Nanobody designs against a GH18 domain-containing protein

The target is a GH18 domain-containing protein from Pentapetalae: MAYDFNSPGRSTVTGPPAALYNPGTQLSGDYGIRSWTQSGSGIPSNKLVLGLPFYGYAWRLVAANNHGFSAPASGPAVSPKGELGYGQIKNFISANRATKVYDAAVGSNYCYAGTTWIGYDDTESIRAKVSYVKQNGLLGYFAWHVGADDDGRTLSRAAASEF

The starting nanobody, numbered sequentially along its chain: EVQLVESGGGLVQAGGSLRLFCAASGFTFGNANAAWLRQAPGKRREWVALILGDGTLLYADSVKDRFTISRDNAKNTVSLQMNSLKPEDTAIYFCARELQPFLFLWGQGTQVTVSS

Computed backbone of the complex, before any changes:
């Protein structure tokens, strides 16, 4: 997908698909917002909307014990391109007792079990992104994209409660 | 100035059709991801239709088979054909164009009102 910072089709290492922050790189929401509002085109922040990803990507790890960001990977896992909706990711976590991690410095979640690693957004990162929208005077947020939340609409509810 | 301007909204009877247009000013749509979203009174904004850079089209279940999103790069527009309109389609419709991953430029909106 052309709208992700990281995916298994583009990278041989794990990485956050939708990082809010990524110091030292240009691959984050915060960097882009600053570039478009302050030193780039001068677009007013209140014309900008942050997309909240209700999906993630799965990588197959080269080594199960190396399961952080930038871990070597051999390609997509779980699905042909590695893409999974949030509901599917929750099912993976439950079925495999996957370890969930939230990295507050990046504003992104991931989980892993065995050689499967999934970068995604969960309630923690969604709340962080919505808080960012408010603190930086953005017009708002919307779910990006279709049908990926779970049956209880967990991510949609987290975003609304924080907004 | 850089902006998106929606047009084509109005009042229409249930079962009717409308075509919305979104024109980019000060830049080109190109093959960037674009979307139509809507917000009914008292409700949250919801996405309606997406057109991705690779030509992939995605629709919300509530509008599938009734709405069609399309791109016309020669006119620098994205449009939404809305058929078989229902009163629940009444909303302000917004166009959005992706500037970079997860960041969208947003238009001012055009009102669509569907009377029974």
């Amino acid at each position: 997908m052309a709208y992700d910072f990281n995916s298994p089709g583009r990278s041989t290492v794990t990485g956050p698909p939708a990082a809010l922050y990524n110091p030292g790189t240009q691959l984050s929401g915060d960097y882009g917002i600053r570039s478009w509002t302050q030193s780039g085109s001068g677009i007013p922040s209140n014309k900008l909307v942050l997309g909240l990803p209700f999906y993630g990507y799965a990588w197959r790890l080269v080594a199960a014990n190396n399961h952080g960001f930038s871990a070597p990977a051999s390609g997509p896992a779980v699905s042909p391109k590695g893409e999974l909706g949030y509901g599917q990711i929750k099912n993976f976590i439950s079925a495999n007792r996957a370890t969930k991690v939230y990295d507050a410095a990046v504003g992104s979640n991931y989980c892993y079990a065995g050689t499967t690693w999934i970068g995604y957004d969960d309630t923690e990162s969604i709340r962080a992104k919505v808080s960012y929208v408010k603190q930086n005077g953005l017009l708002g947020y919307f779910a990006w994209h279709v049908g990926a939340d779970d049956d209880g609409r967990t991510l949609s509810r987290a975003a609304a409660s924080e907004f | 100035e850089v902006q998106l301007v929606e047009s084509g909204g109005g009042l229409v009877q249930a079962g009717g059709s409308l075509r919305l247009f979104c024109a980019a000013s000060g830049f080109t749509f190109g093959n960037a991801n674009a979307a139509w979203l809507r917000q009914a009174p008292g409700k949250r904004r919801e996405w309606v239709a997406l057109i991705l850079g690779d030509g992939t089209l995605l629709y919300a279940d509530s509008v599938k088979d009734r709405f069609t999103i399309s791109r016309d790069n020669a006119k620098n527009t994205v449009s939404l054909q809305m058929n078989s309109l229902k009163p629940e389609d009444t909303a302000i419709y917004f166009c959005a164009r992706e500037l970079q991953p997860f960041l969208f430029l947003w238009g001012q909106g055009t009102q669509v009102t569907v009377s029974s």

Every structure and outcome here is a computational prediction, judged at the binding interface rather than measured.

We begin with P101→F in the nanobody's CDR3, and predicted affinity is lower. The phenylalanine keeps proline's contacts with target Y3, D4 and F5 and adds A18. But the binder's L50, L52 and Q100 each give up an interaction, so the bigger ring may fit at its neighbours' expense. The starting sequence remains the incumbent, our best so far.

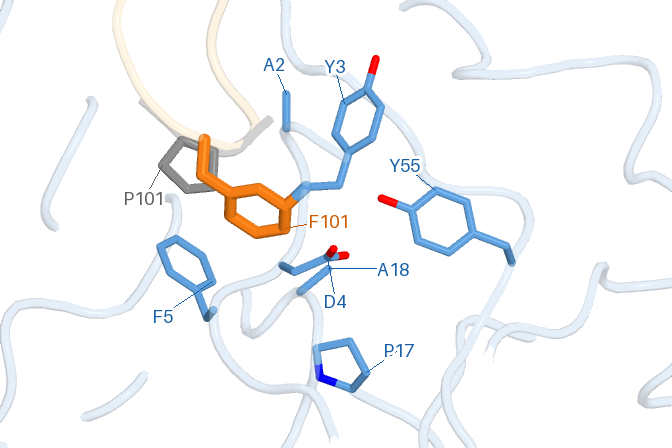
P101→F beside target Y3, D4, F5 and A18, with the old side chain gray, the new one orange and target residues blue. Only one of the repeated predictions is pictured each time, with dashes for its possible hydrogen bonds; the discussion ignores those that don't recur across predictions.

Next come L99→R and F104→M, both in CDR3. Predicted affinity is far lower. In the incumbent, L99 rests against target W36, while F104 lies on G51, F142 and W144. The variant yields no reliable complex, so we cannot tell whether the new charge, the missing ring or both are responsible.

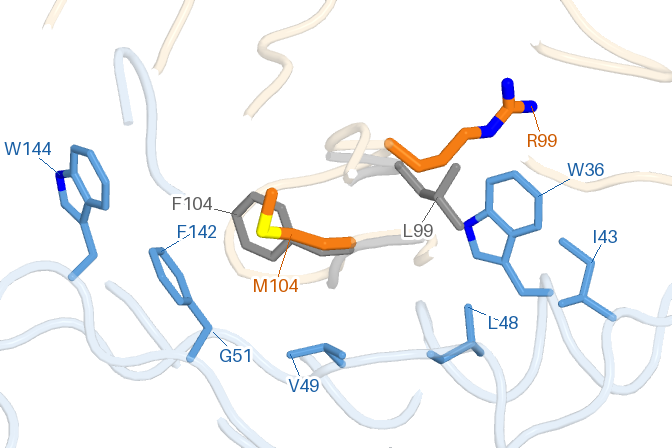
L99→R and F104→M with target W36, V49, F142 and W144.

Pairing L58→Q in CDR2 with L99→F gives lower predicted affinity. Binder position 58 only grazes the target either way. F99 reaches target I43 as well as W36, but the binder's L50 loses target H145 and its F102 loses W144. We keep neither change.

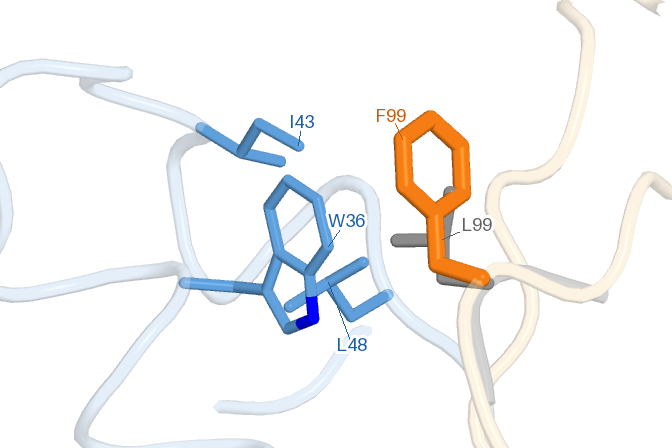
L99→F near target W36, I43 and L48.

Now take L99→G alone. Predicted affinity falls far below the incumbent's, and the model finds no convincing way to dock it. Glycine removes the side chain that covered target W36 and loosens the backbone, and either effect could unsettle CDR3.

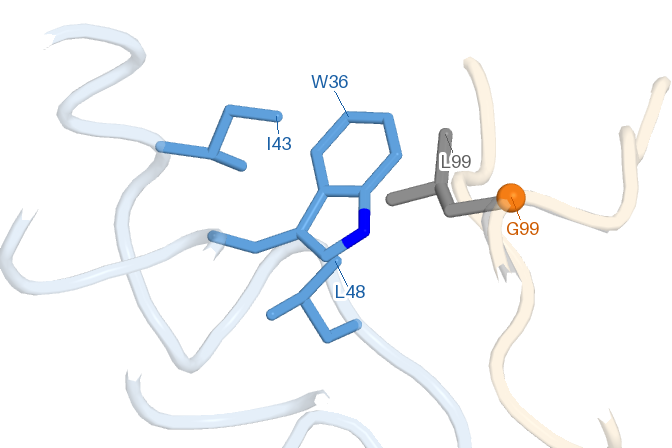
L99→G near target W36, I43 and L48.

With G53→S in CDR2 and Q100→S in CDR3, predicted affinity is higher. Q100 hydrogen-bonded to target W36 and the backbone of S28, whereas S100 only brushes G32 and W36. The binder's S53 makes a faint new contact with target M1. These contacts don't explain the gain, but the pair becomes our incumbent.

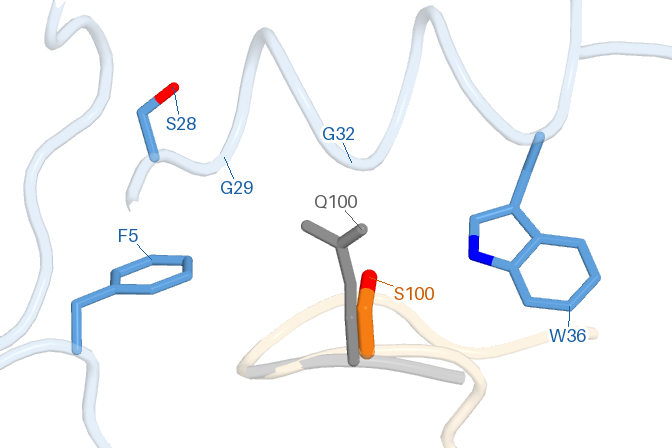
Q100→S with target S28, G32 and W36.

The change L52→E, in CDR2, leaves predicted affinity about the same. Leucine lay against target W144, while glutamate just skims M1. The binder's F102 and F104 also lose W144, though F102 picks up target G51. This position seems to tolerate a charge, and the incumbent stays.

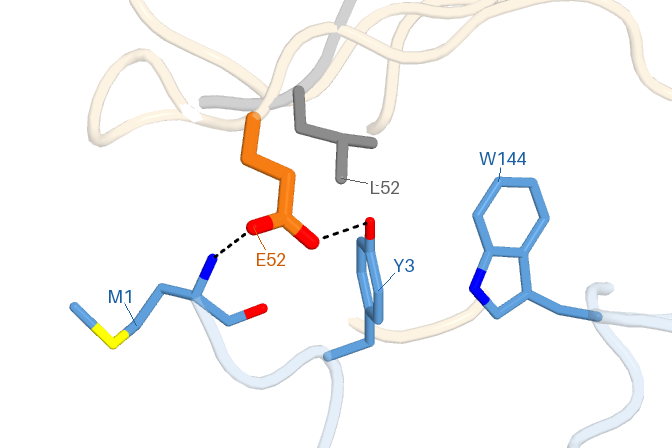
L52→E with target M1, Y3 and W144.

The next design combines T28→I in CDR1 with L58→H, and its predicted affinity is higher. Binder position 28 has no consistent contact before or after. Position 58 also had none in the incumbent, but histidine settles against target H145 and V146. That is a plausible source of the gain, though not an isolated one. Both changes go forward.

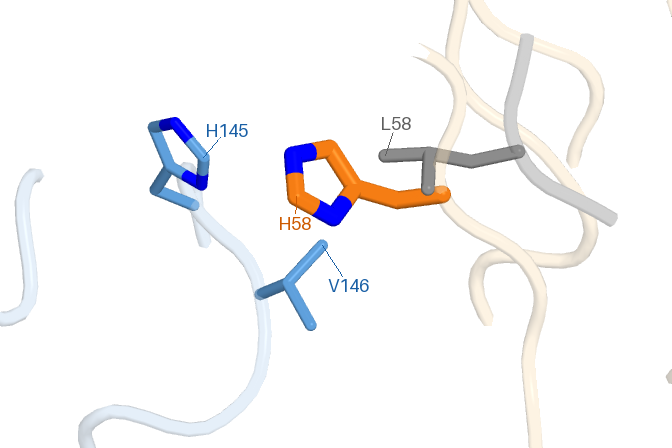
L58→H beside target H145 and V146.

Then we have H58→L with L105→E in CDR3, for a much lower predicted affinity. The restored leucine meets target W144 instead of H145 and V146. L105 leaned on target K47, and you might expect glutamate to form a salt bridge there, yet it only grazes I43, K47 and L48. Perhaps that lysine serves mainly as a nonpolar surface, through its carbon chain.

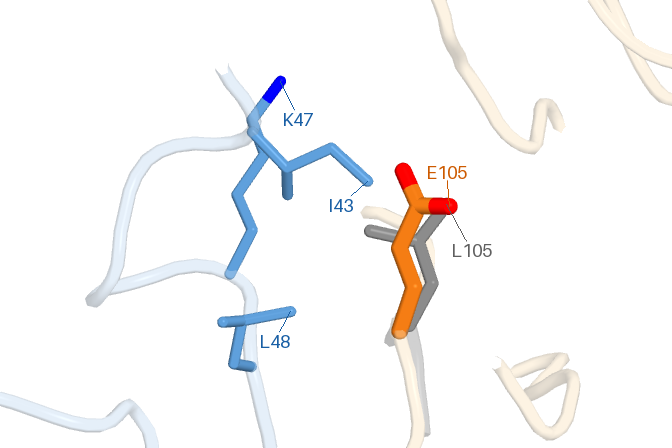
L105→E with target I43, K47 and L48.

What about H58→F with F104→I? Predicted affinity is again much lower. F58 holds target H145 but lets go of V146. I104 keeps the backbone hydrogen bond to target V49 and still meets F142 and W144, but no longer covers G51. A flat ring may suit the exposed backbone at a glycine better than a branched chain does, although the two changes share the result.

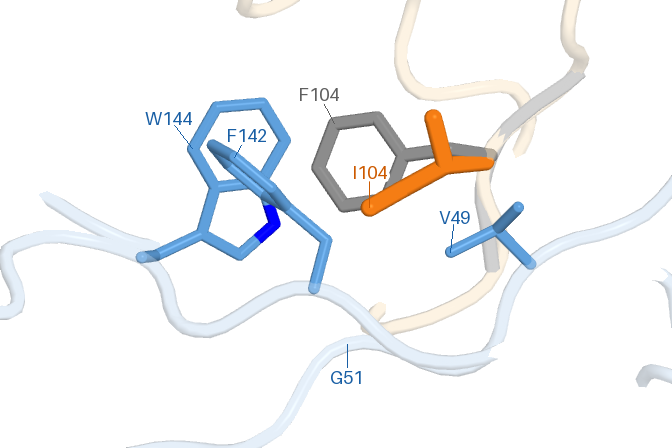
F104→I with target V49, G51, F142 and W144.

Here L52→E returns alongside A96→M, at the base of CDR3, and predicted affinity is higher. E52 has only a light hold on target W144. Where alanine made no steady contact, the long, flexible methionine reaches target V49 and F142. The binder's W47 and L50 also gain F142, while its F104 and W106 lose it. Since L52→E was neutral on an earlier incumbent, M96 is the likelier contributor. We adopt both.

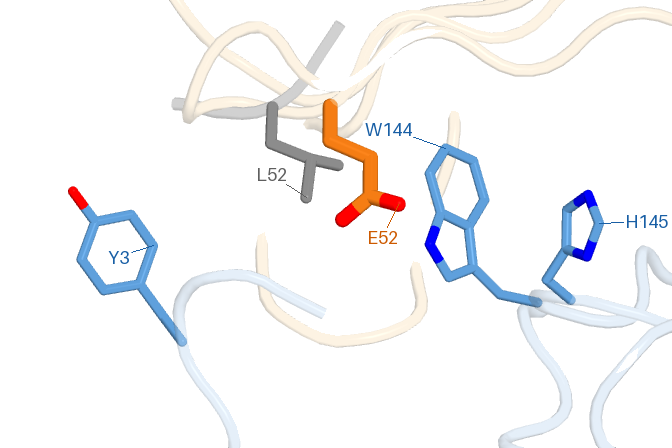
L52→E with target Y3, W144 and H145.

On its own, D54→G in CDR2 gives higher predicted affinity. Neither residue makes steady contact with the target, so the effect is presumably indirect. Glycine may ease the loop's turn, or it may help to shed a charge near the binder's E52. In the model, E52 now sits against target W144, binder F27 meets W36, and binder L105 regains K47. This is the new incumbent.

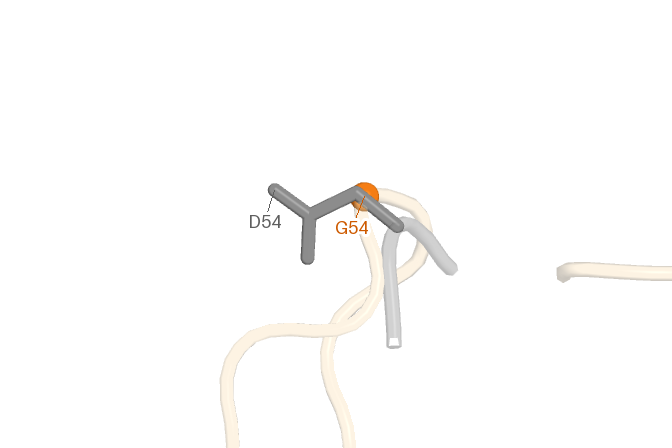
D54→G, with no target residue close enough to be drawn.

Predicted affinity for F27→L in CDR1 with L105→Y is far lower. Binder position 27 still touches target W36, and position 105 still touches I43 and K47. The partners are unchanged, so the contacts alone don't account for the drop.

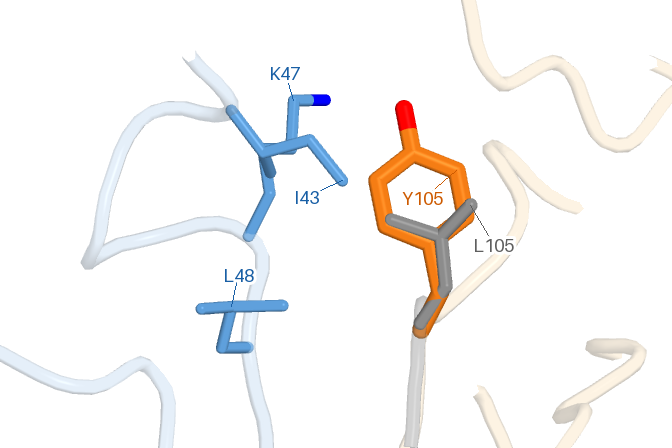
L105→Y beside target I43, K47 and L48.

A single change in CDR2, L50→P, also makes predicted affinity much lower. Leucine spanned target F142, W144 and H145, and proline holds none of them. It probably lacks the reach for that aromatic patch, and with no backbone amide hydrogen it may disturb the nanobody's own strand.

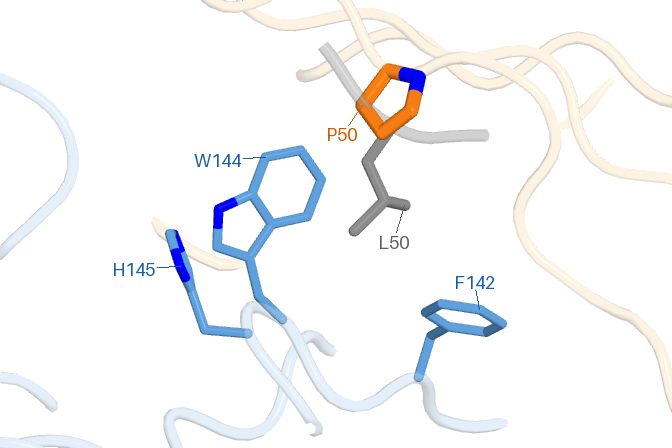
L50→P with target F142, W144 and H145.

Combining L99→V with F102→N in CDR3 leaves predicted affinity far lower. Valine still meets target W36. F102 nestled among target D4, F5, P17, A18, G51 and P53, but asparagine retains only G51, including the backbone hydrogen bond. A small polar group likely leaves this largely nonpolar pocket unfilled, though valine may contribute too.

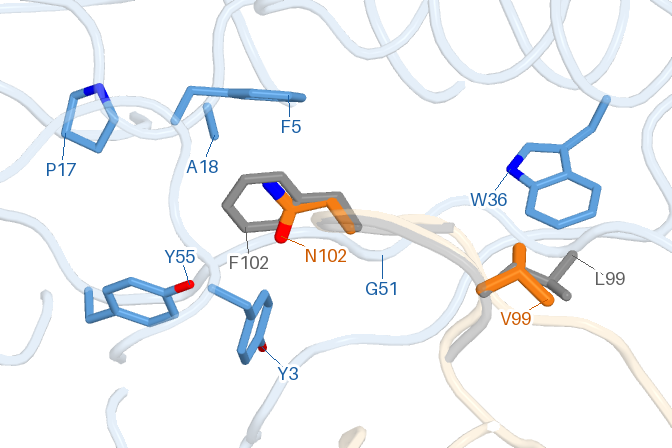
F102→N and L99→V with target F5, P17, A18, W36 and G51.

Now consider F27→Y, which has lower predicted affinity. Phenylalanine lay against target W36, and tyrosine hardly reaches it. The only chemical difference is a hydroxyl, which may push the ring away or be costly to bury.

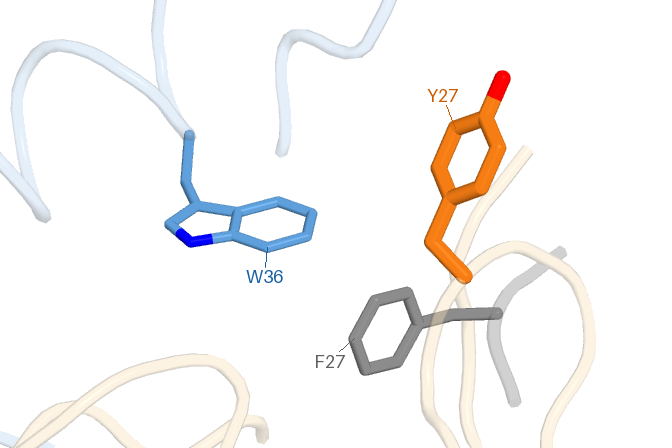
F27→Y beside target W36.

With P101→V and L103→Y in CDR3, predicted affinity is lower by a wide margin. V101 keeps target Y3 and F5 and adds D4. L103 sat among target I33, W36 and L48; tyrosine leaves the latter two and hydrogen-bonds to the backbone of G29. Meanwhile, the binder's W106 loses its backbone bond to target K47, and its F102 loses D4 and P17. The loop appears to shift, perhaps from the added bulk or the loss of proline's rigidity.

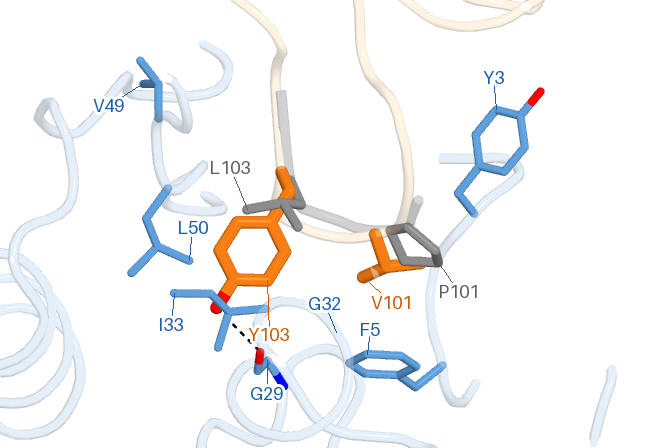
L103→Y and P101→V with target Y3, F5, G29, G32 and I33.

The pair L99→P and F102→Y has far lower predicted affinity. No trustworthy complex emerges to compare with L99 on target W36 and F102 in its pocket. Proline could distort the loop, and tyrosine would bring a hydroxyl into nonpolar surroundings, but we cannot separate the two.

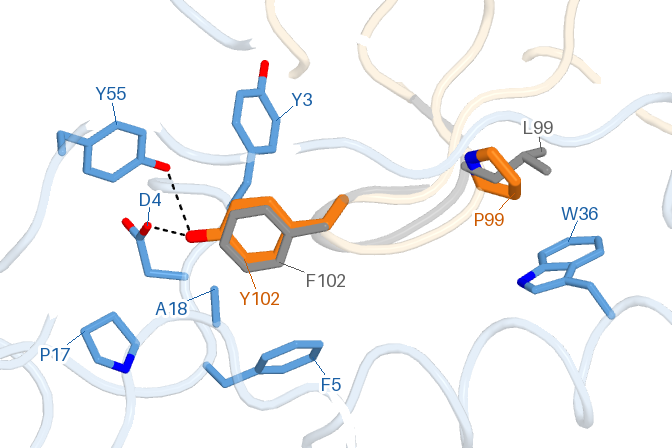
F102→Y and L99→P with target F5, P17, A18, W36 and Y55.

The best design overall is therefore the incumbent established by D54→G. It carries T28→I, L52→E, G53→S, D54→G, L58→H, A96→M and Q100→S, with a confidently modelled interface and far higher predicted affinity than the start.

Its sequence is: EVQLVESGGGLVQAGGSLRLFCAASGFIFGNANAAWLRQAPGKRREWVALIESGGTLHYADSVKDRFTISRDNAKNTVSLQMNSLKPEDTAIYFCMRELSPFLFLWGQGTQVTVSS

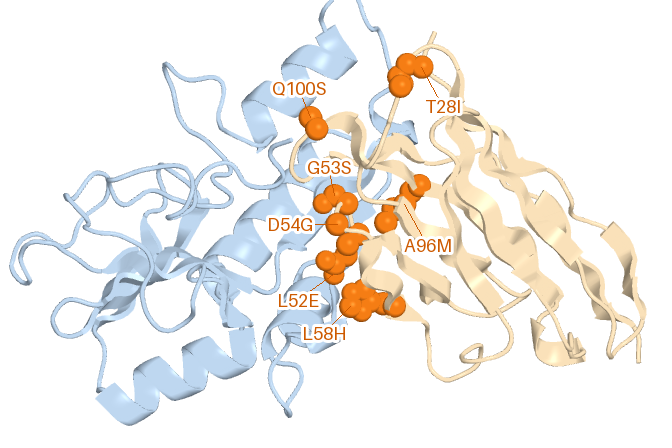
The whole final complex, with the target pale blue, the binder pale orange and side chains that differ from the start as orange spheres.

So what does this target want? The predictions favor a CDR3 that lies along it like an extra strand, with backbone hydrogen bonds from binder F102, F104 and W106 to target G51, V49 and K47. They favor phenylalanine at binder position 102 for the pocket around target F5, P17 and P53, and at 104 over G51 and W144. Proline suits 101, and leucine suits 99, 103 and 105, facing target W36, I33 and K47 respectively. Much of that evidence comes from paired changes.

Around this core, the predictions favor binder L50 on the target's aromatic patch, F27 against W36 and G54 in CDR2, and more tentatively M96 against V49 and F142 and H58 beside H145. Binder positions 52 and 100 tolerate polar side chains. Avoid proline at 50, glycine at 99 and tyrosine at 27, and be wary of adding charge or bulk to CDR3's nonpolar contacts, even when doing so offers a new interaction.